# Tuning a minibinder against a bacterial thioesterase

The surface this binder covered on a bacterial thioesterase had three parts: an exposed β-strand edge, a largely hydrophobic patch flanked by helices, and a loop near the C-terminus. The 67-residue binder laid its own strand along that edge, its first helix against the loop, and its second helix across the patch.

Target sequence: MELNKTIYETEMQVRPDDIDMFQHVHSAKYIDYVLAARYDQMERCYGNPMQEYIEKGLGWVVNSCTINFKRALKLGDKMLTRTQLESVHNTSVRVNFSIINKATQKTCSDGHFDYTLIDLKSGRAQLIPEWVLERYSLT

Starting binder: SLAARGRTIRIRFPALSREDEEFRRFRRFIPRRLAEGGGNPRVPRAAARLFFDFQSRELSRELDAAE

Predicted complex (target, then binder):
């Protein structure tokens, strides 16, 4: 199996609710941007929307992340949030991300999120099933 | 709001673990909602959104606490 490591992209804009009194984007919003972008890309780019998992009693849970902050986003900035599947192992996947300021083309933040597939009723980690692996493959 | 240059944050999210009571209660609610939905495709879509919103909120809280 060859993983689909294509970099997918979602355009988003900094909203008034995202900033503090100093007009800087709250650090926590960067998590929201990446999660929202990945949610969009799962459906639009992978054909693998979150509701498909929910229907099967499964859910993806973020168990850890690493976030590097390089340049601030400000009110009115547009960003390009890029993600890439890096690896799949047993019950977990690592997804790389970068957040690019659209106007400057400079990286504002990058890092990765580690997700674990769980059974919703039990909360136990589940081996990634073959139908999911097929969605993450080039072929 | 210190998304300033040169910072790296590494976080593990125990609040979304199997043992978190609020998350456990939320997880069990979803399958029941689906069973009551009678195959309506809007029900799984709404449930997926609720799951996303819950998780996003909890991750944001954990990051704020880590700072």
């Amino acid at each position: 199996m060859e993983l689909n490591k294509t970099i997918y992209e979602t355009e988003m804009q900094v909203r008034p609710d995202d900033i503090d009194m100093f007009q800087h984007v709250h650090s926590a919003k960067y998590i929201d941007y990446v999660l929202a972008a990945r949610y969009d890309q799962m459906e639009r780019c992978y054909g693998n929307p979150m509701q498909e998992y929910i229907e099967k009693g499964l859910g993806w849970v973020v168990n850890s992340c690493t976030i590097n902050f390089k340049r601030a986003l400000k009110l009115g900035d547009k960003m390009l949030t890029r993600t890439q599947l890096e690896s799949v192992h047993n019950t977990s996947v690592r997804v790389n991300f970068s957040i690019i300021n659209k106007a400057t083309q400079k990286t504002c933040s990058d890092g990765h999120f580690d997700y674990t597939l769980i059974d919703l009723k039990s909360g136990r980690a589940q081996l990634i099933p073959e139908w999911v692996l097929e969605r993450y493959s080039l072929t | 709001s210190l998304a300033a240059r040169g910072r790296t944050i590494r976080i593990r999210f125990p609040a979304l673990s199997r043992e978190d009571e609020e998350f456990r209660r939320f997880r069990r609610f979803i399958p029941r909602r689906l069973a009551e939905g009678g195959g309506n495709p809007r029900v799984p879509r709404a449930a997926a959104r609720l799951f996303f919103d819950f998780q996003s909120r909890e991750l944001s809280r954990e990051l704020d606490a880590a700072e």

All structures and binding changes here were computed predictions, and none was checked by measurement. Substitutions always refer to the binder. Each trial was built on the baseline, meaning the best design up to that point.

## 1. Thr8→Leu and Leu16→Asn

With Thr8→Leu and Leu16→Asn, the binder was predicted to bind far less tightly. Strand residue Thr8 had hydrogen-bonded to target Asn68, and loop residue Leu16 had packed against target Val61. The variant could not be placed reliably, but leucine has no side-chain hydrogen-bonding group and asparagine is a poor partner for valine, so either could have hurt.

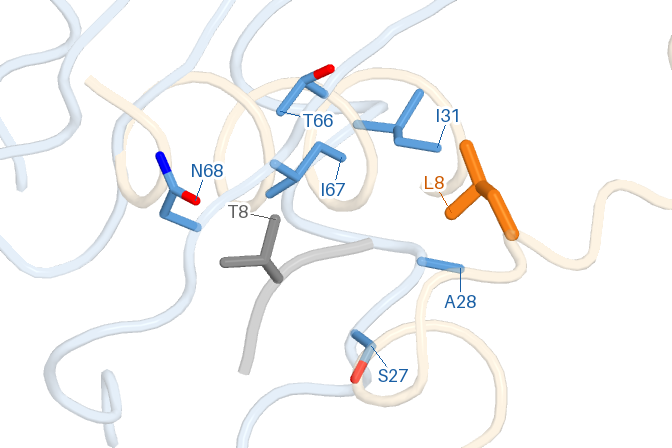
Thr8→Leu near target Thr66, Ile67 and Asn68, overlaid on the earlier pose, with the old side chain gray, the new one orange and target residues blue. Only one of the repeated predictions is pictured each time, with dashes for its possible hydrogen bonds; the text counts only contacts that most of the models share.

## 2. Ile9→Leu, Ile11→Val and Ser56→Pro

Judged against the baseline, the modelled hold of the Ile9→Leu, Ile11→Val and Ser56→Pro variant was much looser. No dependable binding pose emerged. The isoleucines had paired, backbone to backbone, with target Ile67 and Cys65, while Ser56 had hydrogen-bonded to target Asp32. Proline was a natural suspect, since it removes that hydroxyl and tends to disrupt helices.

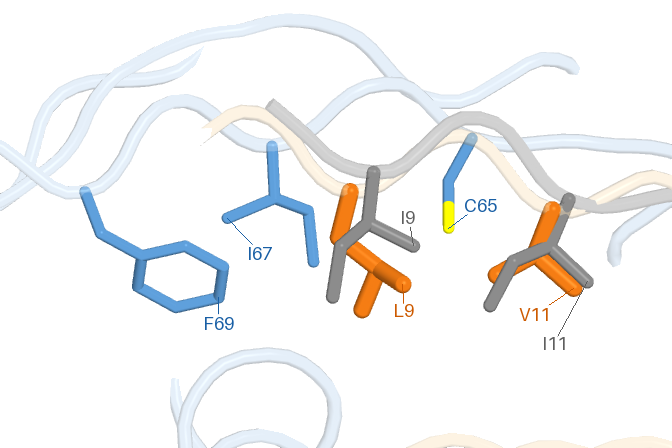
Ile9→Leu and Ile11→Val beside target Cys65, Ile67 and Phe69.

## 3. Arg12→Leu, Arg18→Asp and Arg45→Asn

Predictions placed Arg12→Leu, Arg18→Asp and Arg45→Asn below the baseline. Loop residue Arg18 had lain against target Gly123 and Arg124. Aspartate removed the like-charge pairing but only grazed target Ser122, suggesting that reach mattered more than charge. In the second helix, Asn45 traded a salt bridge with target Glu43 for a hydrogen bond to target Gln51. Position 12 stayed peripheral.

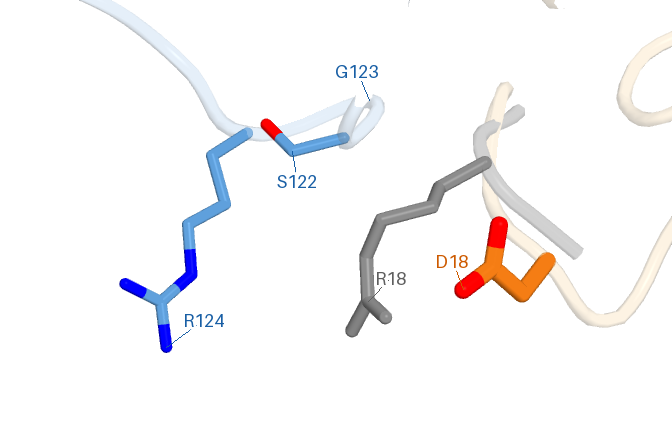
Arg18→Asp beside target Ser122, Gly123 and Arg124.

## 4. Ile9→Gly and Arg27→Gln

With Ile9→Gly and Arg27→Gln, predicted binding fell sharply. Gly9 lost isoleucine's packing on target Phe69, and its backbone bonded to that residue instead of target Ile67. In the first helix, Arg27 had hydrogen-bonded to the backbone of target Leu120 and Lys121, which the shorter glutamine merely brushed. Two separate anchors seemed to have weakened together.

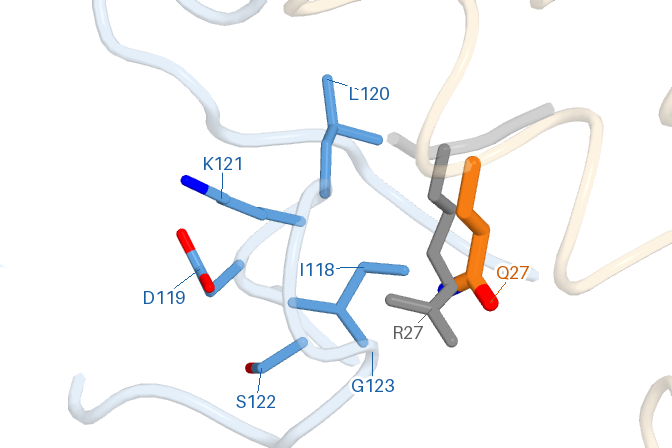
Arg27→Gln beside the target stretch from Ile118 to Gly123.

## 5. Phe13→Leu and Phe23→Val

The Phe13→Leu and Phe23→Val variant had a looser computed hold than the baseline. Just past the binder's strand, Phe13 had covered target Val62 through Cys65, whereas leucine kept only the backbone bond to target Asn63. Val23, in the first helix, no longer reached target Val61 and Ile118. Reduced hydrophobic coverage was a plausible cause.

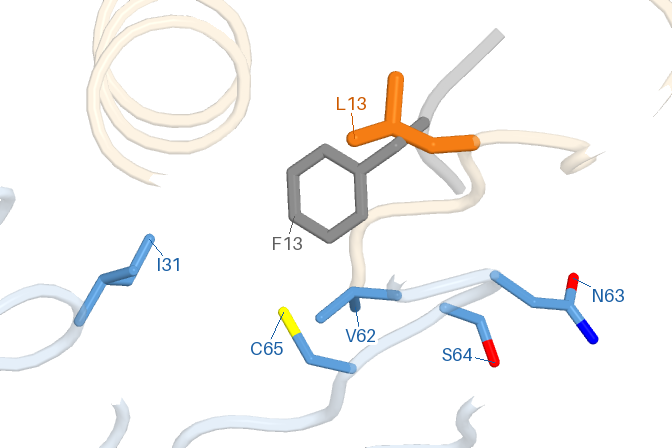
Phe13→Leu beside target Ile31 and Val62 through Cys65.

## 6. Ala4→Leu and Leu63→Phe

Modelling put Ala4→Leu and Leu63→Phe above the baseline, and both were carried forward. Near the N-terminus, Leu4 packed against target Phe69, which alanine had hardly reached. From the second helix, Phe63 kept leucine's contacts with target Ser27, Ala28 and Ile31 and also reached Phe69. Burying that aromatic ring more fully probably helped.

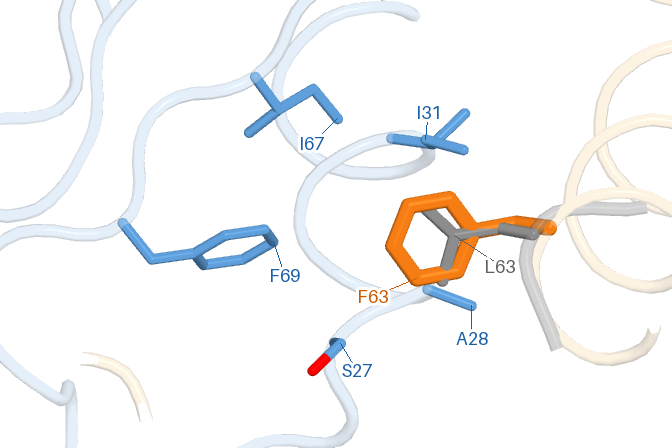
Leu63→Phe among target Ser27, Ala28, Ile31, Ile67 and Phe69.

## 7. Thr8→Met and Phe23→Met

With Thr8→Met and Phe23→Met, the binder was expected to bind less tightly. Met8 lay against target Thr66 and Asn68 but gave up threonine's hydrogen bond. Met23, like valine before it, made no lasting contact with the target. The flexible chain apparently could not replace a broad ring against target Val61 and Ile118.

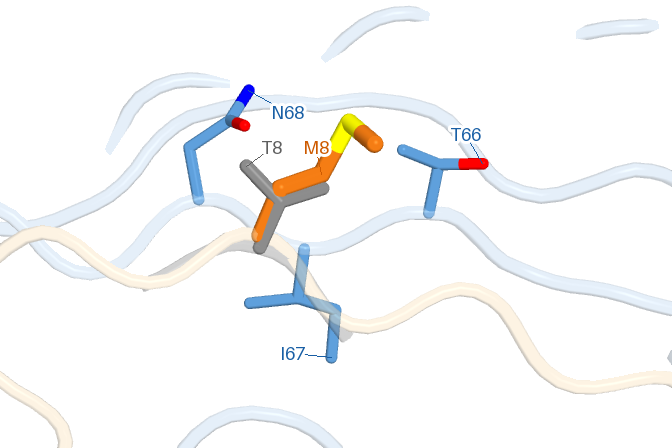
Thr8→Met beside target Thr66, Ile67 and Asn68.

## 8. Arg12→Ser, Phe13→Met and Phe52→Val

The predicted hold of the Arg12→Ser, Phe13→Met and Phe52→Val variant was about level, so the baseline stayed. Position 12 remained marginal, and Met13 retained packing on target Val62 and Asn63. In the second helix, Val52 lost target Leu35 and Ala36, kept Tyr39 and picked up Met50. New packing by binder Ile11 and Leu16 may have offset the missing rings.

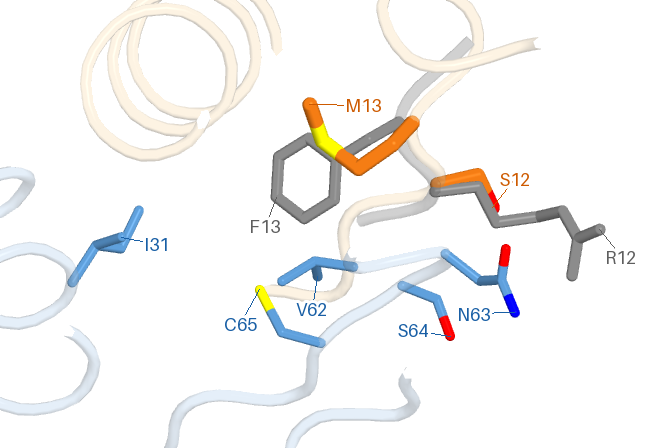
Phe13→Met and Arg12→Ser near target Ile31 and Val62 through Cys65.

## 9. Arg5→Leu and Ile11→Val

Calculations placed Arg5→Leu and Ile11→Val roughly even with the baseline, and the pair was set aside. Loop residue Arg5 had only skimmed target Phe69 and Lys70, while leucine settled against target Arg71. Val11 preserved the backbone bond to target Cys65, as expected of another β-branched residue well suited to strands.

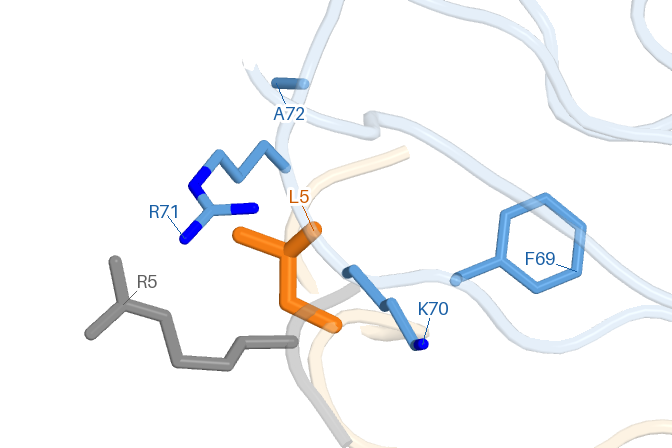
Arg5→Leu beside target Phe69, Lys70, Arg71 and Ala72.

## 10. Arg27→His and Ala48→Leu

With Arg27→His and Ala48→Leu, modelled binding was far weaker. The complex was too uncertain to read contacts from. Histidine probably lacked arginine's reach to the backbone of target Leu120 and Lys121. Ala48, in the second helix, had sat against target Met50 and Gln51, where leucine may have been too bulky.

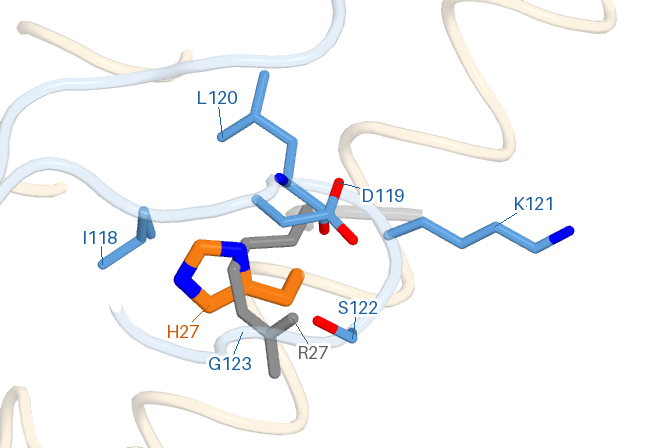
Arg27→His near the target stretch from Ile118 to Gly123.

## 11. Pro44→Ile, Ser60→Arg and Glu67→Gln

The Pro44→Ile, Ser60→Arg and Glu67→Gln variant had a firmer predicted hold and became the baseline. Early in the second helix, Ile44 added target Gln51 to proline's contact with Glu55. Further along, Arg60 replaced serine's hydrogen bond to target Asp32 with a salt bridge and packed on target Ala28. Terminal Gln67 made no persistent contact, so the other two were likelier contributors.

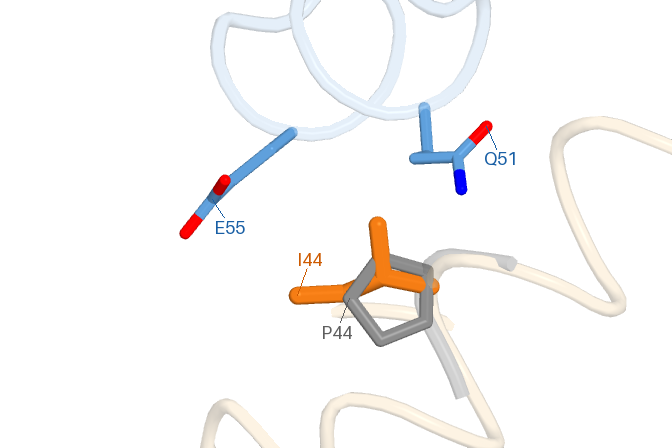
Pro44→Ile beside target Gln51 and Glu55.

## 12. Arg5→Leu and Leu59→Met

Predictions ranked Arg5→Leu and Leu59→Met above the baseline, and both were kept. Leu5 exchanged a hydrogen bond to the backbone of target Lys70 for packing on Lys70 and Arg71. In the second helix, Met59 retained target Ile31, Leu35 and Val62 and extended to Phe113. That extra reach was an appealing explanation, as Leu5 had already appeared in a neutral pair, though methionine was never tested alone.

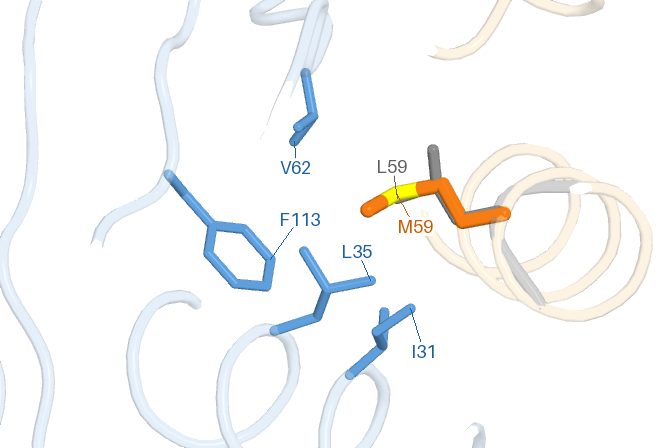
Leu59→Met among target Ile31, Leu35, Val62 and Phe113.

## 13. Gln55→Trp and Ser56→Lys

With Gln55→Trp and Ser56→Lys, the binder was predicted to bind much less tightly. Midway along the second helix, Gln55 had hydrogen-bonded to the backbone of target Trp60 and Val62. Tryptophan kept only the packing on target Val61, probably leaving those backbone groups unsatisfied. Lys56 lay against target Asp32 and Leu35, but lost serine's hydrogen bond without forming a salt bridge.

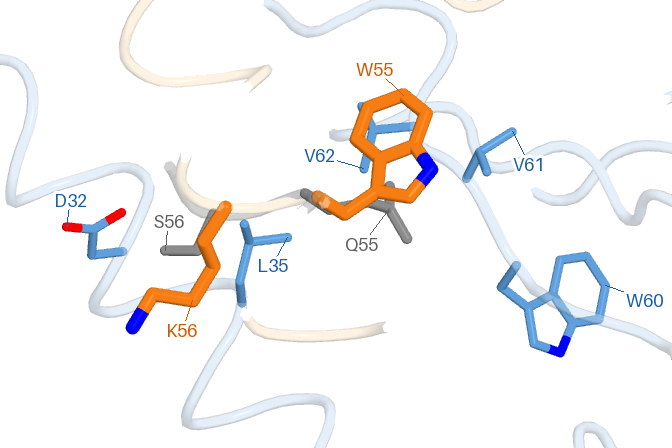
Gln55→Trp and Ser56→Lys near target Asp32, Leu35, Trp60, Val61 and Val62.

## 14. Ile11→Val and Pro31→Val

The Ile11→Val and Pro31→Val variant had a firmer modelled hold and became the new baseline. Val11 still paired with target Cys65, and Val31 packed on target Leu120 and Lys121 just as proline had. The contacts therefore did not explain the gain. Removing a proline may have steadied the first helix.

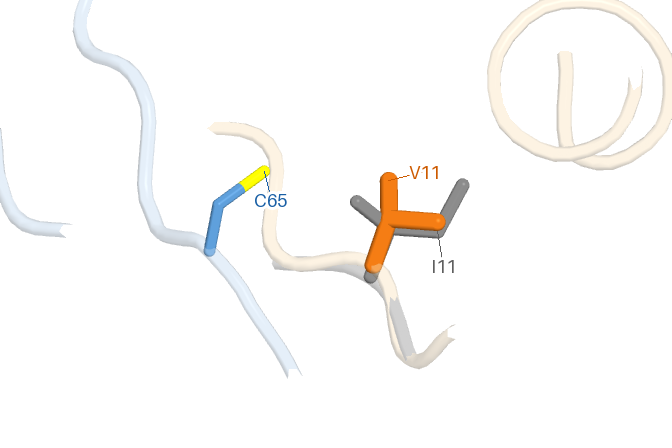
Ile11→Val beside target Cys65.

## 15. Arg7→Leu, Arg12→Phe and Leu16→Thr

Modelling put Arg7→Leu, Arg12→Phe and Leu16→Thr far below the baseline. On the strand, Leu7 kept the backbone bond to target Phe69, and Phe12 remained at the fringe. Thr16 lost leucine's contact with target Val61, and binder Ser56 lost its hydrogen bond to target Asp32. These changes only partly accounted for so large a drop.

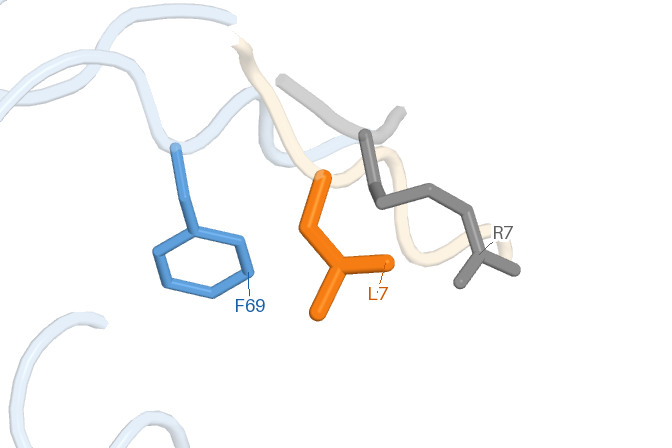
Arg7→Leu beside target Phe69.

## 16. Leu16→Tyr and Met59→Val

With Leu16→Tyr and Met59→Val, expected binding weakened. Tyr16 still packed on target Val61, but the shorter Val59 no longer reached target Phe113. Binder Gln55 also lost its bond to the backbone of target Trp60. An underfilled pocket, or a poor fit for the larger tyrosine, could have been responsible.

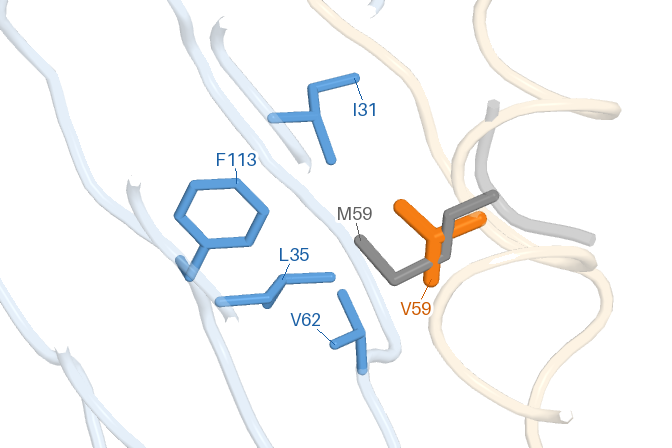
Met59→Val among target Ile31, Leu35, Val62 and Phe113.

## 17. Ser56→Leu and Arg60→Lys

The computed hold of the Ser56→Leu and Arg60→Lys variant was neither firmer nor looser, so the baseline stood. Lys60 preserved the salt bridge to target Asp32, suggesting that either long, positive side chain would serve. Leu56 traded serine's hydrogen bond for packing on target Ile31 and Asp32, apparently at little net cost.

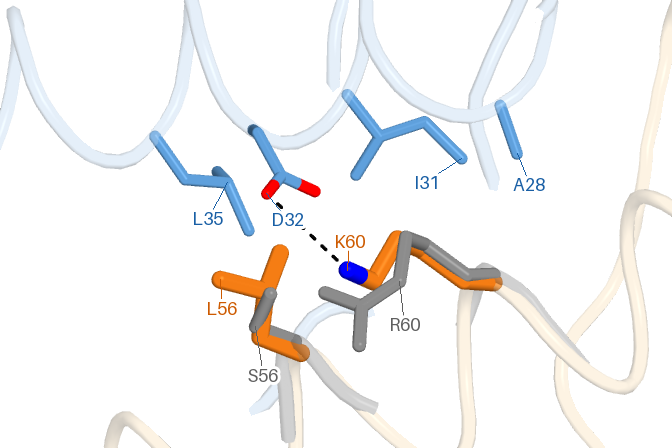
Arg60→Lys and Ser56→Leu near target Ala28, Ile31, Asp32 and Leu35.

## 18. Arg10→Trp and Arg49→Tyr

Predictions placed Arg10→Trp and Arg49→Tyr about level with the baseline, and neither was kept. Like the arginines before them, Trp10 only grazed the target strand around Thr66, and Tyr49, in the second helix, only grazed target Tyr39. Aromatic bulk seemed to add little where it was not pressed against the target.

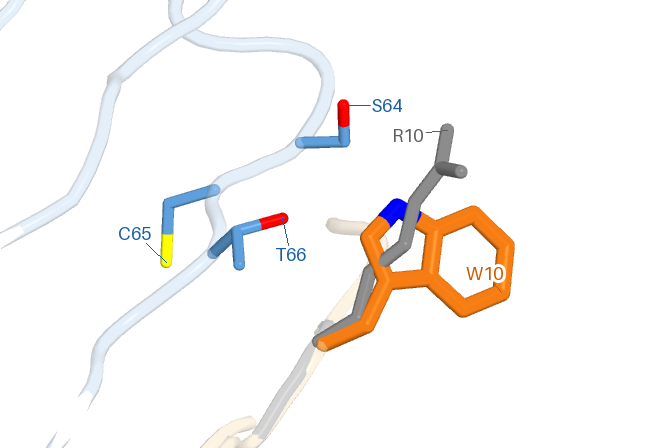
Arg10→Trp beside target Ser64, Cys65 and Thr66.

## 19. Leu16→Tyr and Arg18→Gln

With Leu16→Tyr and Arg18→Gln, the binder was predicted to bind less tightly. Tyr16 touched target Asn63 as well as Val61. Gln18 kept arginine's hydrogen bond to the backbone of target Ser122 but lost its packing on target Gly123 and Arg124. As with aspartate, relieving charge repulsion may not have repaid the lost contact, although tyrosine could have shared the blame.

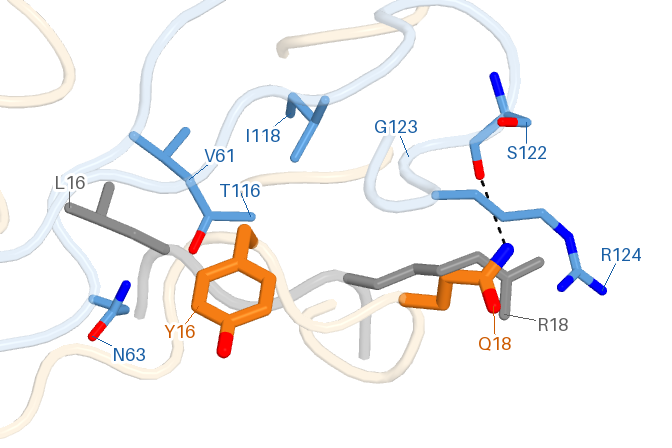
Arg18→Gln and Leu16→Tyr near target Val61, Asn63, Ser122, Gly123 and Arg124.

## What this target wants from a binder

The best design came from trial 14. It carried Ala4→Leu, Arg5→Leu, Ile11→Val, Pro31→Val, Pro44→Ile, Leu59→Met, Ser60→Arg, Leu63→Phe and Glu67→Gln, and was predicted to bind far better than the start, with a confidently modelled interface.

Final binder: SLALLGRTIRVRFPALSREDEEFRRFRRFIVRRLAEGGGNPRVIRAAARLFFDFQSREMRREFDAAQ

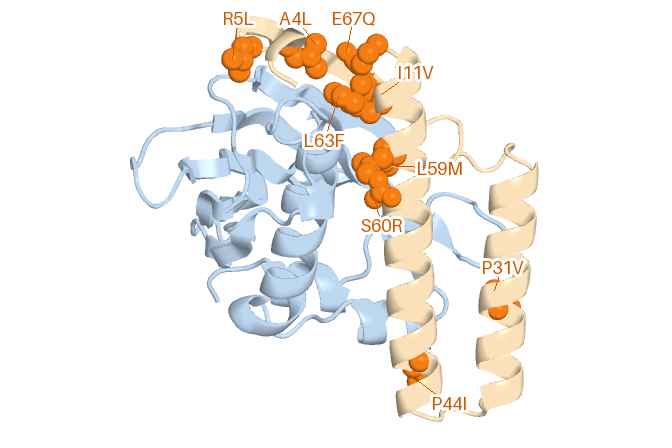
The final complex, with the target pale blue, the binder pale orange and the substituted side chains as orange spheres.

Because substitutions always came in groups, the advice for any single position is an inference. Along the target's Cys65–Phe69 edge, the predictions favored a paired binder strand with β-branched residues at 8, 9 and 11, including a hydroxyl at 8. They also favored covering target Phe69 with binder Leu4 and Phe63.

In the binder's second helix, they favored a long hydrophobic side chain at 59, a positive one at 60 facing target Asp32, a small one at 48, and glutamine at 55 to bond with the target backbone. Binder Phe51 packed against target Ile54 and Trp60 but was never varied. Around target Val61 and the C-terminal loop, the preferred binder residues were Leu16, Phe23 and long arginines at 18 and 27.

The predictions argued against shortening those arginines, putting glycine in the paired strand or proline inside a helix, and replacing Gln55 with a bulky ring. Adding aromatic side chains at the binder's fringe positions 10, 12 and 49 brought no predicted benefit.